Substitutions in an antibody Fv against a Coriobacteriaceae ATPase domain protein

The target is a histidine kinase/HSP90-like ATPase domain-containing protein from Coriobacteriaceae.

Target sequence: MTNSCPVCLTVQADPSFARLVRMTASNVAMLSSMSVDRIEDIRMAAEEAFIYACSTEPGADLSISFDVDSEHVGMTFELGDVAFAEPSEEDPTSAYVDLILGAVCDSYEKREDPATLVLMLKADV

Starting Fv, numbered sequentially along each chain: VH: QVQLVQSGAEVKKPGSSVKVSCKASGYIGKLDVISWVRQAPGQGLEWIGGIALDAGLTNYNAKFQGRVTITVDKSTTTAYMELSSLRSEDTAVYFCARSNLLPKIPGLDVWGQGTTVTVSS VL: DIQMTQSPSSLSASVGDRVTITCKASQSIFDRLAWYQQKPGKAPKFLIYAASKLVSGVPDRFSGSGSGTDFTLTISSLQPEDFATYFCQQNFSPRLTFGQGTKLEIK

The predicted pose of the binder on its target:
């Protein structure tokens, strides 16, 4: 199987690249029929997922795949051979990420083996 | 516009507990958070913890872990902060403040009027 | 937790002066920094978000800059109503932290 997609980014998991990631997500979303407000949601979701990926695997190579058609934008963050942290009283970060992405995305999935964040946002009707 | 109205001043003895309320009015979004921030006399601002109003998800400063409980009554959009095992150094003004987890304007944009808690024997 | 260190702790200045307050984070927080102004007996007032963006209604003599770990609040021409205590605050982590504050006093 080819790993082809309209847009793929490989960047180090470093928050300094967050602007590149969110602007890429914004530009991909402009290929859909998304409203301005929904494009903003996509760019904010992308940044949040990226920052979480950075905290999970700091400094590792991070692959981000964008998938788009007129009604949907998909974003896939491949985090690699790690486990998603469980929330704790000392570090509630993953619970907050789940809350945010679950509220903004039409679907949000954390896959294991390898650890992957899969986000999908629909266009406004 | 969102407004935050807090309960009145409290005088407490060491070893007791205090529960301060913060009623939110106006539009409350799904990702809105009420944070609790205190300020001892002549001191800076200290974040205690917060609660996502809709989900009830809490988050605490490690310094207060085990002594603080933050809750929400969704039917009245009221957050509560309970601090137990009070000491004289807990004497402070306690503020609630609103933020959002995915904001267009990130920060504590609305503040309550403050609740003075005095802990003395 | 992310430590926020402000400098200086206090500052004396005259009306019309240019004032600079710095804030340093113990790790990168990107641009997720806010500034607040507090007058005695009052709740803090939200001034700046995202390190550099002014909250609506804040005079344009206030400006913020910085990214990563080093941040600056500048008041370009100090007015009498600007004498207050200023706090930085990071919102990169769900565990919010404030700087210790900078008290700006009349010289």
């Amino acid at each position: 199987m080819t790993n082809s997609c309209p847009v793929c980014l490989t960047v180090q998991a470093d928050p300094s690249f967050a602007r590149l990631v969110r602007m890429t997500a914004s530009n991909v979303a402009m290929l859909s029929s998304m409203s301005v407000d929904r494009i903003e949601d996509i760019r904010m979701a992308a940044e949040e997922a990226f920052i979480y990926a950075c905290s999970t695997e700091p400094g590792a190579d991070l692959s981000i795949s964008f998938d788009v058609d007129s009604e949907h934008v998909g974003m896939t963050f491949e985090l690699g051979d790690v486990a998603f942290a469980e929330p704790s009283e000392e570090d509630p970060t993953s619970a907050y990420v789940d809350l945010i992405l679950g509220a903004v995305c039409d679907s949000y999935e954390k896959r294991e083996d390898p650890a992957t964040l899969v986000l999908m946002l629909k266009a406004d009707v | 516009q969102v407004q935050l109205v807090q309960s009145g001043a409290e005088v407490k003895k060491p070893g007791s507990s205090v529960k301060v309320s913060c009623k939110a009015s106006g539009y409350i979004g799904k990702l809105d958070v009420i944070s609790w921030v205190r300020q001892a006399p002549g001191q800076g601002l200290e974040w205690i913890g917060g609660i996502a109003l809709d989900a009830g998800l809490t988050n605490y400063n490690a310094k207060f872990q085990g002594r603080v409980t933050i809750t929400v009554d969704k039917s009245t959009t009221t957050a509560y902060m309970e601090l137990s095992s009070l000491r004289s150094e807990d004497t402070a003004v306690y503020f609630c403040a609103r933020s959002n987890l995915l904001p267009k304007i990130p920060g504590l944009d609305v503040w309550g009027q403050g609740t003075t808690v005095t802990v003395s024997s | 937790d992310i430590q926020m260190t402000q400098s200086p702790s206090s500052l004396s200045a005259s009306v019309g002066d240019r004032v600079t307050i710095t804030c340093k984070a113990s790790q990168s927080i990107f641009d997720r920094l806010a500034w607040y102004q507090q007058k005695p007996g009052k709740a803090p007032k939200f001034l700046i978000y995202a390190a550099s963006k002014l909250v609506s209604g804040v005079p344009d003599r206030f400006s913020g800059s910085g990214s990563g770990t080093d941040f600056t609040l500048t008041i370009s021409s100090l007015q009498p109503e600007d004498f207050a205590t200023y706090f930085c605050q990071q919102n990169f982590s769900p565990r919010l932290t404030f700087g210790q504050g900078t008290k700006l006093e009349i010289k």

All structures and binding changes described here are computational predictions, not laboratory measurements.

The first candidate carries VH Ala52→Ile in CDR-H2, where the alanine only grazes target Leu99. It ranks better than the starting design and becomes the template, the running best on which substitutions are made. Ile52 packs against target Tyr96, while VH Ala55 and Leu101 lose contact with target Leu99, and VH Leu57 with target Ala95. The larger hydrophobic side chain probably gains more at the tyrosine than its neighbours give up.

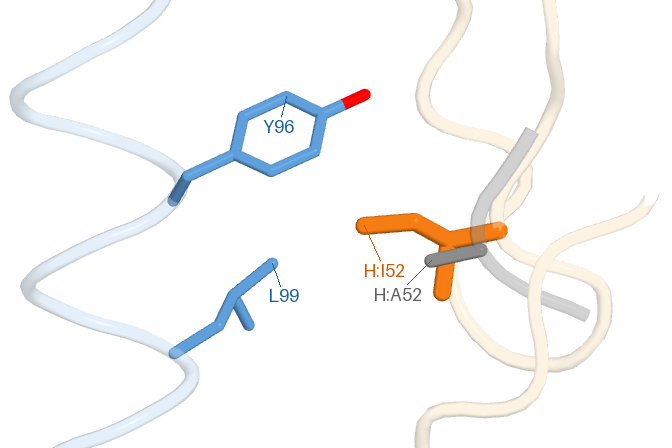
VH Ala52→Ile near target Tyr96 and Leu99, with the old side chain in gray, the new one in orange and target residues in blue. The close-ups each come from a single predicted structure, whose polar contacts are dashed; the text counts only contacts that most of the models share.

VH Asn59→Phe + VL Asp31→Gly replaces a CDR-H2 asparagine resting on target Pro92 and a CDR-L1 aspartate near the like-charged target Glu47. Computed binding goes down, and the template stays. Phe59 lies against target Tyr96, Gly31 has no lasting contact, and VL Pro94 also leaves target Pro92. Lost packing on that proline may outweigh any relief of charge repulsion, although the two substitutions cannot be judged separately.

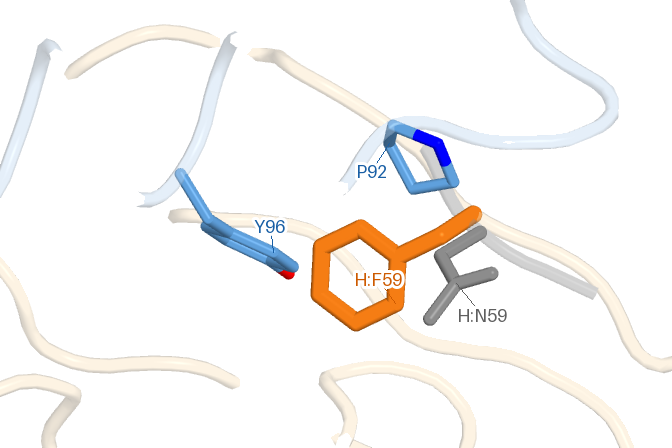
VH Asn59→Phe with target Pro92 and Tyr96.

In VH Ala55→Ile + VL Phe92→Leu, the original CDR-H2 alanine has no consistent partner, and the CDR-L3 phenylalanine sits against target Ile51. The pair is predicted to stabilize the complex, and both substitutions enter the template. Ile55 reaches target Leu99, while Leu92 keeps the contact with Ile51. Covering the nonpolar helix surface at Leu99 is a plausible benefit, but either substitution could be responsible.

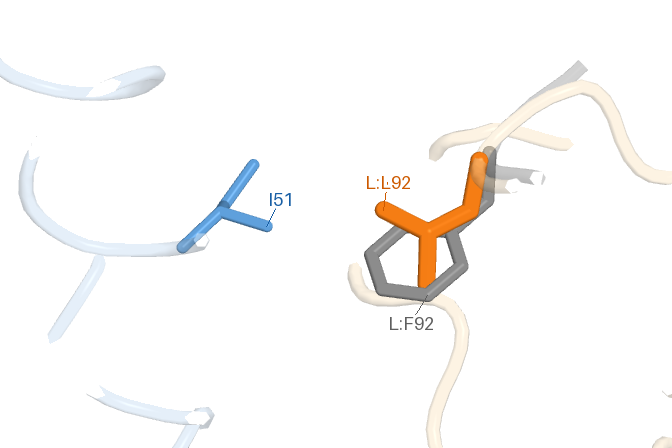
VL Phe92→Leu beside target Ile51.

VH Ile52→Ala + VH Leu53→Pro removes the isoleucine on target Tyr96 and changes its CDR-H2 neighbour, which does not engage the target. This candidate ranks worse and is set aside. Neither new residue holds a contact. VH Leu31 and Leu101 pick up target Leu99, and VH Leu31 replaces VH Leu102 on target Ala103. Losing the Tyr96 packing fits the earlier result at position 52, though proline may also constrain the loop unfavorably.

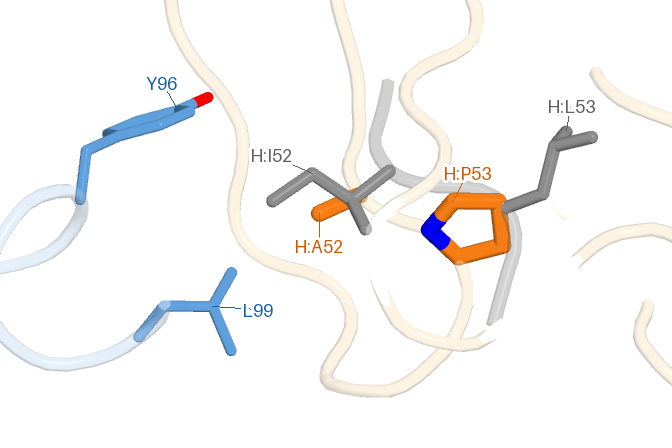
VH Ile52→Ala + VH Leu53→Pro with target Tyr96 and Leu99.

VL Arg32→Leu alters a CDR-L1 residue that forms salt bridges with target Glu47 and Glu48. Predicted binding is weaker, so the arginine is retained. The leucine merely brushes target Ile51, and a new contact between VH Leu102 and target Val104 does not compensate. This acidic stretch of helix appears to need a positively charged partner, a role that a hydrocarbon side chain cannot fill.

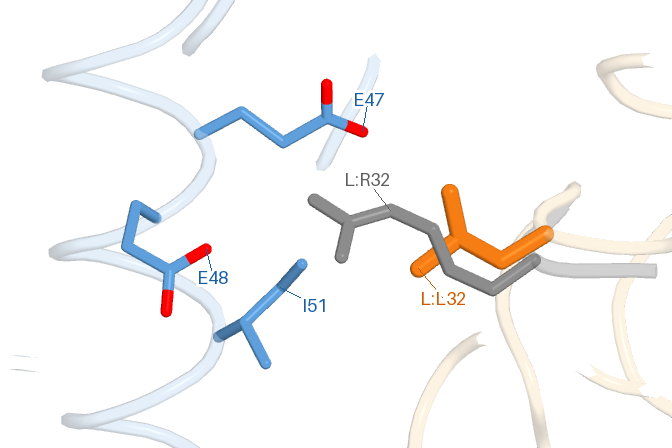
VL Arg32→Leu with target Glu47, Glu48 and Ile51.

VH Lys30→Ile changes a CDR-H1 lysine in marginal contact with target Ala103. The candidate ranks about level with the template and is not adopted. Ile30 makes no persistent contact, which suggests that neither the lysine's charge nor its light touch on the target contributes much.

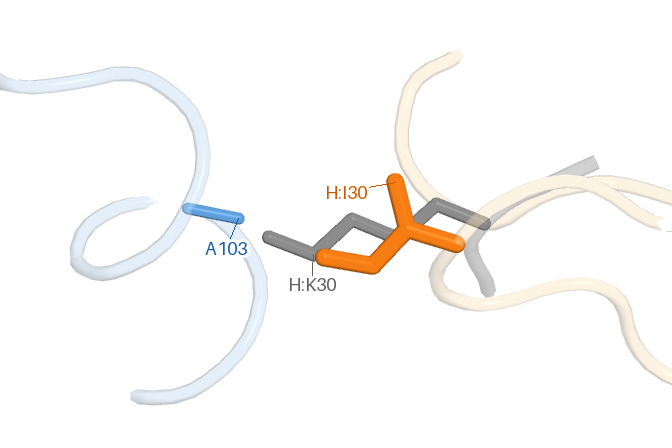
VH Lys30→Ile near target Ala103.

VL Phe30→Leu replaces a CDR-L1 ring that lies among target Pro15, Ala18, Phe50, Ile51 and Cys54. The substitution is predicted to destabilize the complex and is dropped. Leucine keeps Pro15, Ala18 and Ile51 but falls short of Phe50 and Cys54. Among other shifts, VL Ser28 loses target Pro15 and VL Pro94 loses target Pro92. The broad aromatic ring probably fills this hydrophobic patch more completely than leucine can.

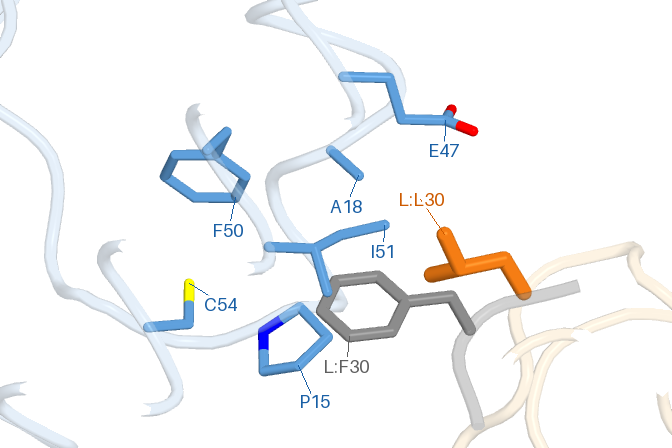
VL Phe30→Leu with target Pro15, Ala18, Glu47, Phe50, Ile51 and Cys54.

VL Leu92→Val shortens the CDR-L3 side chain that meets target Ile51. Computed binding is essentially unchanged, and leucine remains in the template. Valine only skims Ile51, while VH Pro103 gains contact with target Met44. Either close packing at position 92 matters little, or the contact gained elsewhere offsets its loss.

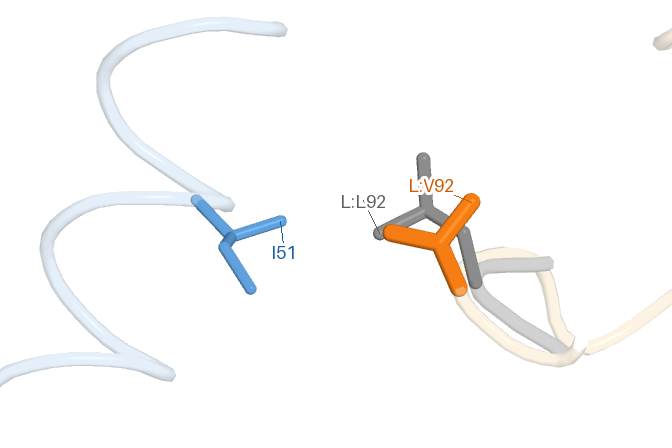
VL Leu92→Val beside target Ile51.

VL Arg32→Met + VL Arg95→His changes both the arginine paired with target Glu47 and Glu48 and a CDR-L3 arginine that hydrogen-bonds to the backbone of target Glu89 and Glu90 while resting against Glu90. The candidate ranks far worse and is discarded. The Fv cannot be placed reliably on the target, so no new contacts can be described. Removing positive charge from two acidic sites at once may leave too little polar attraction to orient it.

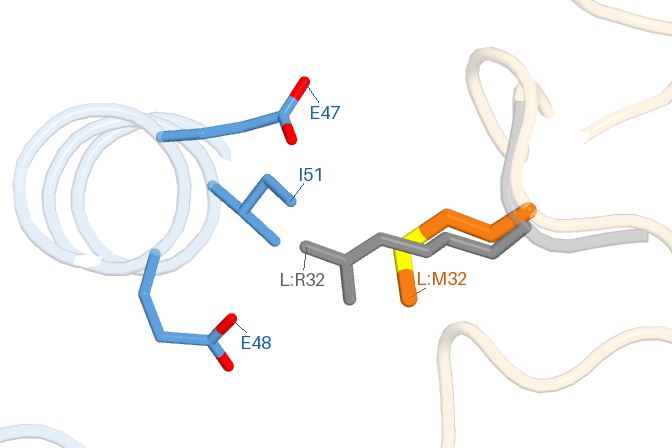
VL Arg32→Met, overlaid on the template's pose, with target Glu47, Glu48 and Ile51.

VL Pro94→Leu replaces the CDR-L3 proline nestled against target Pro92 and Tyr96. Computed binding goes down sharply, and the proline stays. Leucine still meets Tyr96 but not Pro92, and VH Leu102 trades target Ala103 for Met44. These modest shifts hardly explain so large an effect. Proline restricts the backbone and may hold the loop in a shape that suits both its own packing and the adjacent VL Arg95.

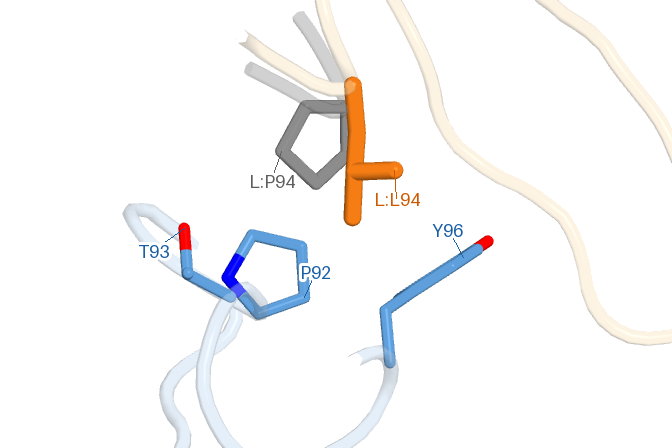
VL Pro94→Leu with target Pro92, Thr93 and Tyr96.

VL Arg95→Trp exchanges the arginine bound to the target loop at Glu89 and Glu90 for a bulky aromatic residue. Predicted binding is weaker, leaving the template as it is. Tryptophan makes only glancing contact with these glutamates, the backbone hydrogen bonds disappear, and VH Leu102 loses target Ala103. The acidic loop seems to favor a flexible, positively charged hydrogen-bond donor over bulk alone.

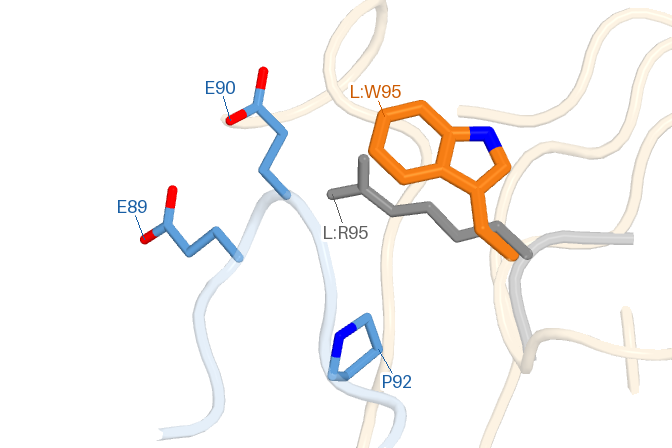
VL Arg95→Trp with target Glu89, Glu90 and Pro92.

VH Pro103→Ser changes a CDR-H3 proline that has no regular contact with the target. Computed binding goes up, and this candidate becomes the template. Serine lightly touches target Met44, and VH Leu31 now packs against target Leu99. Since the serine's own contact is so slight, the benefit may be indirect, with a freer backbone letting the heavy-chain loops settle against the target.

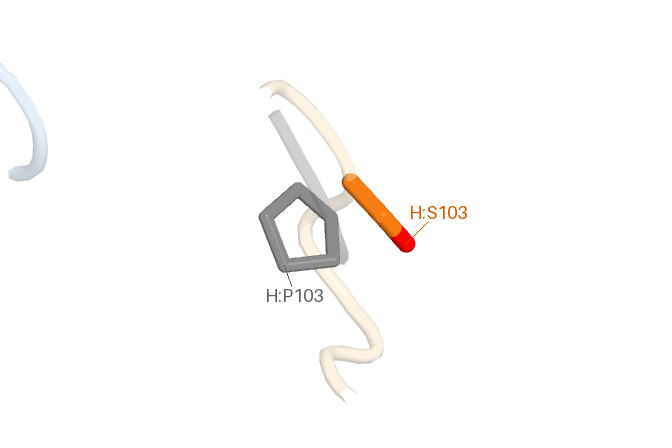
VH Pro103→Ser, with no target residue near enough to be drawn.

VL Leu92→Ile swaps the leucine on target Ile51 for its β-branched isomer. The ranking hardly moves, and the substitution is not carried forward. Isoleucine packs against the same residue. Together with the valine result, this suggests that the position accepts aliphatic side chains of several shapes.

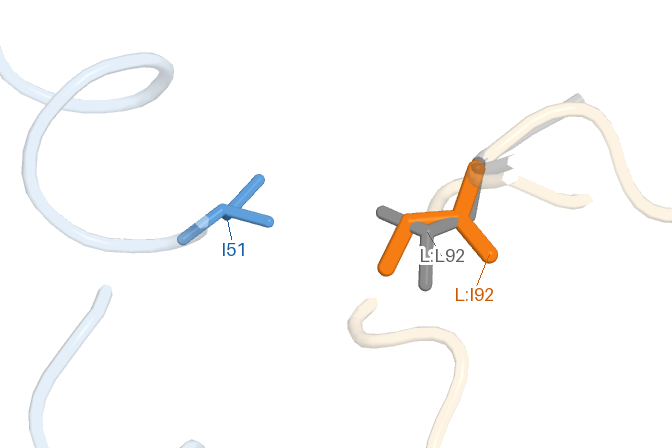
VL Leu92→Ile beside target Ile51.

VH Leu31→Ile + VH Ser103→Asp alters the CDR-H1 leucine on target Leu99 and the serine at the edge of target Met44. The pair is predicted to destabilize the complex and is not kept. Ile31 loses its hold on the target, whereas Asp103 still grazes Met44. The cost could come from the lost packing or from adding negative charge toward an acidic target surface, and this candidate does not distinguish the two.

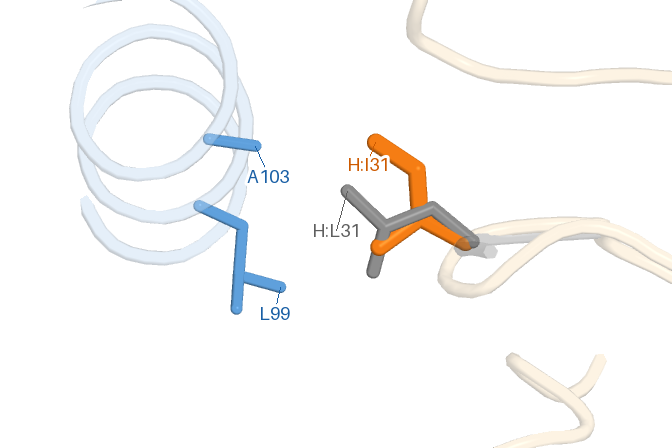
VH Leu31→Ile with target Leu99 and Ala103.

VL Val55→Ala trims a CDR-L2 residue that makes no sustained contact with the target. Predicted binding is about the same, and the template keeps valine. Alanine does not engage the target either, as expected for a position outside the interface.

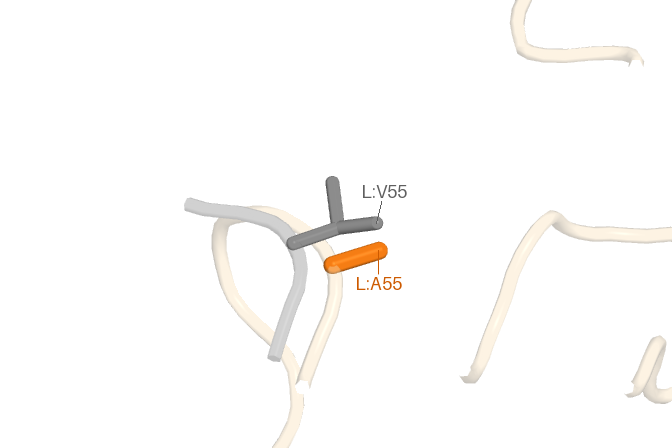
VL Val55→Ala, with no target residue within drawing range.

VH Lys30→Arg preserves the positive charge of the lysine that brushes target Ala103. Computed binding holds steady, so lysine is retained. Arginine packs more closely on Ala103, while VL Arg95 loses its hydrogen bond to the backbone of target Glu90. These changes may cancel, although the similar outcome with isoleucine suggests that VH position 30 simply has little influence.

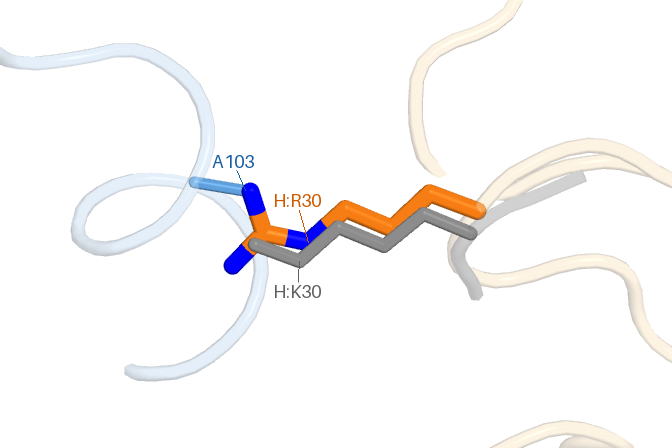
VH Lys30→Arg near target Ala103.

VL Asp31→Thr + VL Leu92→Ile replaces the aspartate close to target Glu47 and the leucine against target Ile51. The candidate ranks alongside the template and does not displace it. Thr31 has no stable contact, and Ile92 maintains the packing on Ile51. Because Ile92 is neutral on its own, removing the like charge appears to bring little benefit, perhaps because the repulsion is weak.

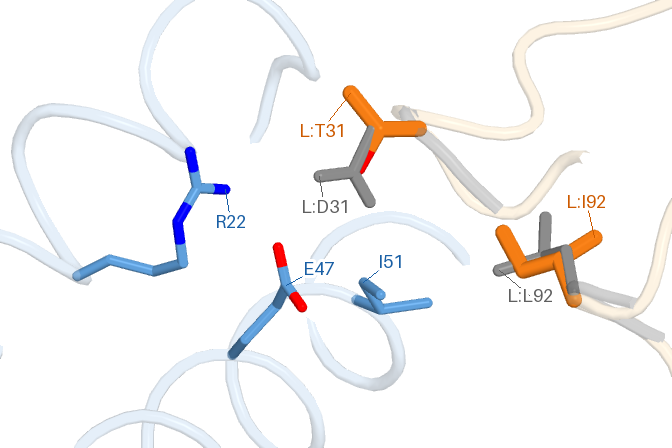
VL Asp31→Thr + VL Leu92→Ile with target Arg22, Glu47 and Ile51.

The best design overall carries VH Ala52→Ile + VH Ala55→Ile + VH Pro103→Ser + VL Phe92→Leu. It ranks far better than the starting Fv, and its interface is predicted with confidence.

Its sequence is: VH: QVQLVQSGAEVKKPGSSVKVSCKASGYIGKLDVISWVRQAPGQGLEWIGGIILDIGLTNYNAKFQGRVTITVDKSTTTAYMELSSLRSEDTAVYFCARSNLLSKIPGLDVWGQGTTVTVSS VL: DIQMTQSPSSLSASVGDRVTITCKASQSIFDRLAWYQQKPGKAPKFLIYAASKLVSGVPDRFSGSGSGTDFTLTISSLQPEDFATYFCQQNLSPRLTFGQGTKLEIK

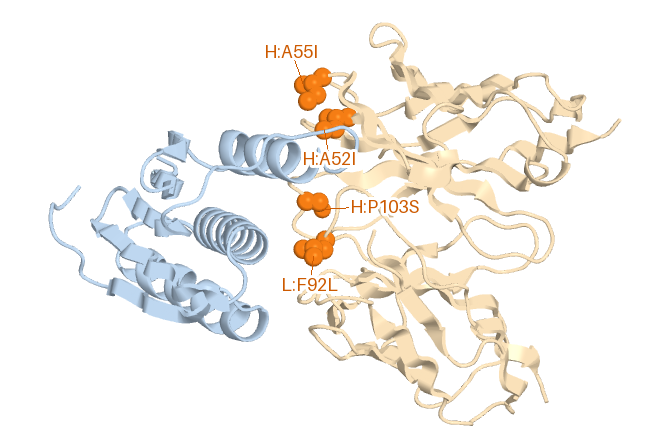
The whole final complex, with the target in pale blue, the Fv in pale orange and side chains that differ from the start as orange spheres.

The predictions favor a binder that combines hydrophobic coverage of the target's helices with positive charge at its acidic sites. The helical face bearing target Tyr96, Leu99, Ile100 and Ala103 takes large aliphatic side chains, supplied by VH Leu31, Ile52, Ile55, Leu57, Leu101 and Leu102, with the most direct evidence for Ile52. The patch formed by target Pro15, Ala18, Phe50, Ile51 and Cys54 prefers the aromatic VL Phe30. Arginine is favored at VL 32, opposite target Glu47 and Glu48, and at VL 95, along the backbone of target Glu89 and Glu90. VH Lys104 adds a modelled salt bridge to target Asp41, although no candidate tests it.

Proline's value depends on its place: it is strongly preferred to leucine at VL 94, against target Pro92, Thr93 and Tyr96, whereas serine ranks better at VH 103. The substitutions tried at VH 30 and VL 55, and aliphatic exchanges at VL 92, make little difference. The predictions argue against shrinking VH Ile52 or VL Phe30 or replacing either of the two VL arginines, and most strongly against removing both arginines together or giving up VL Pro94.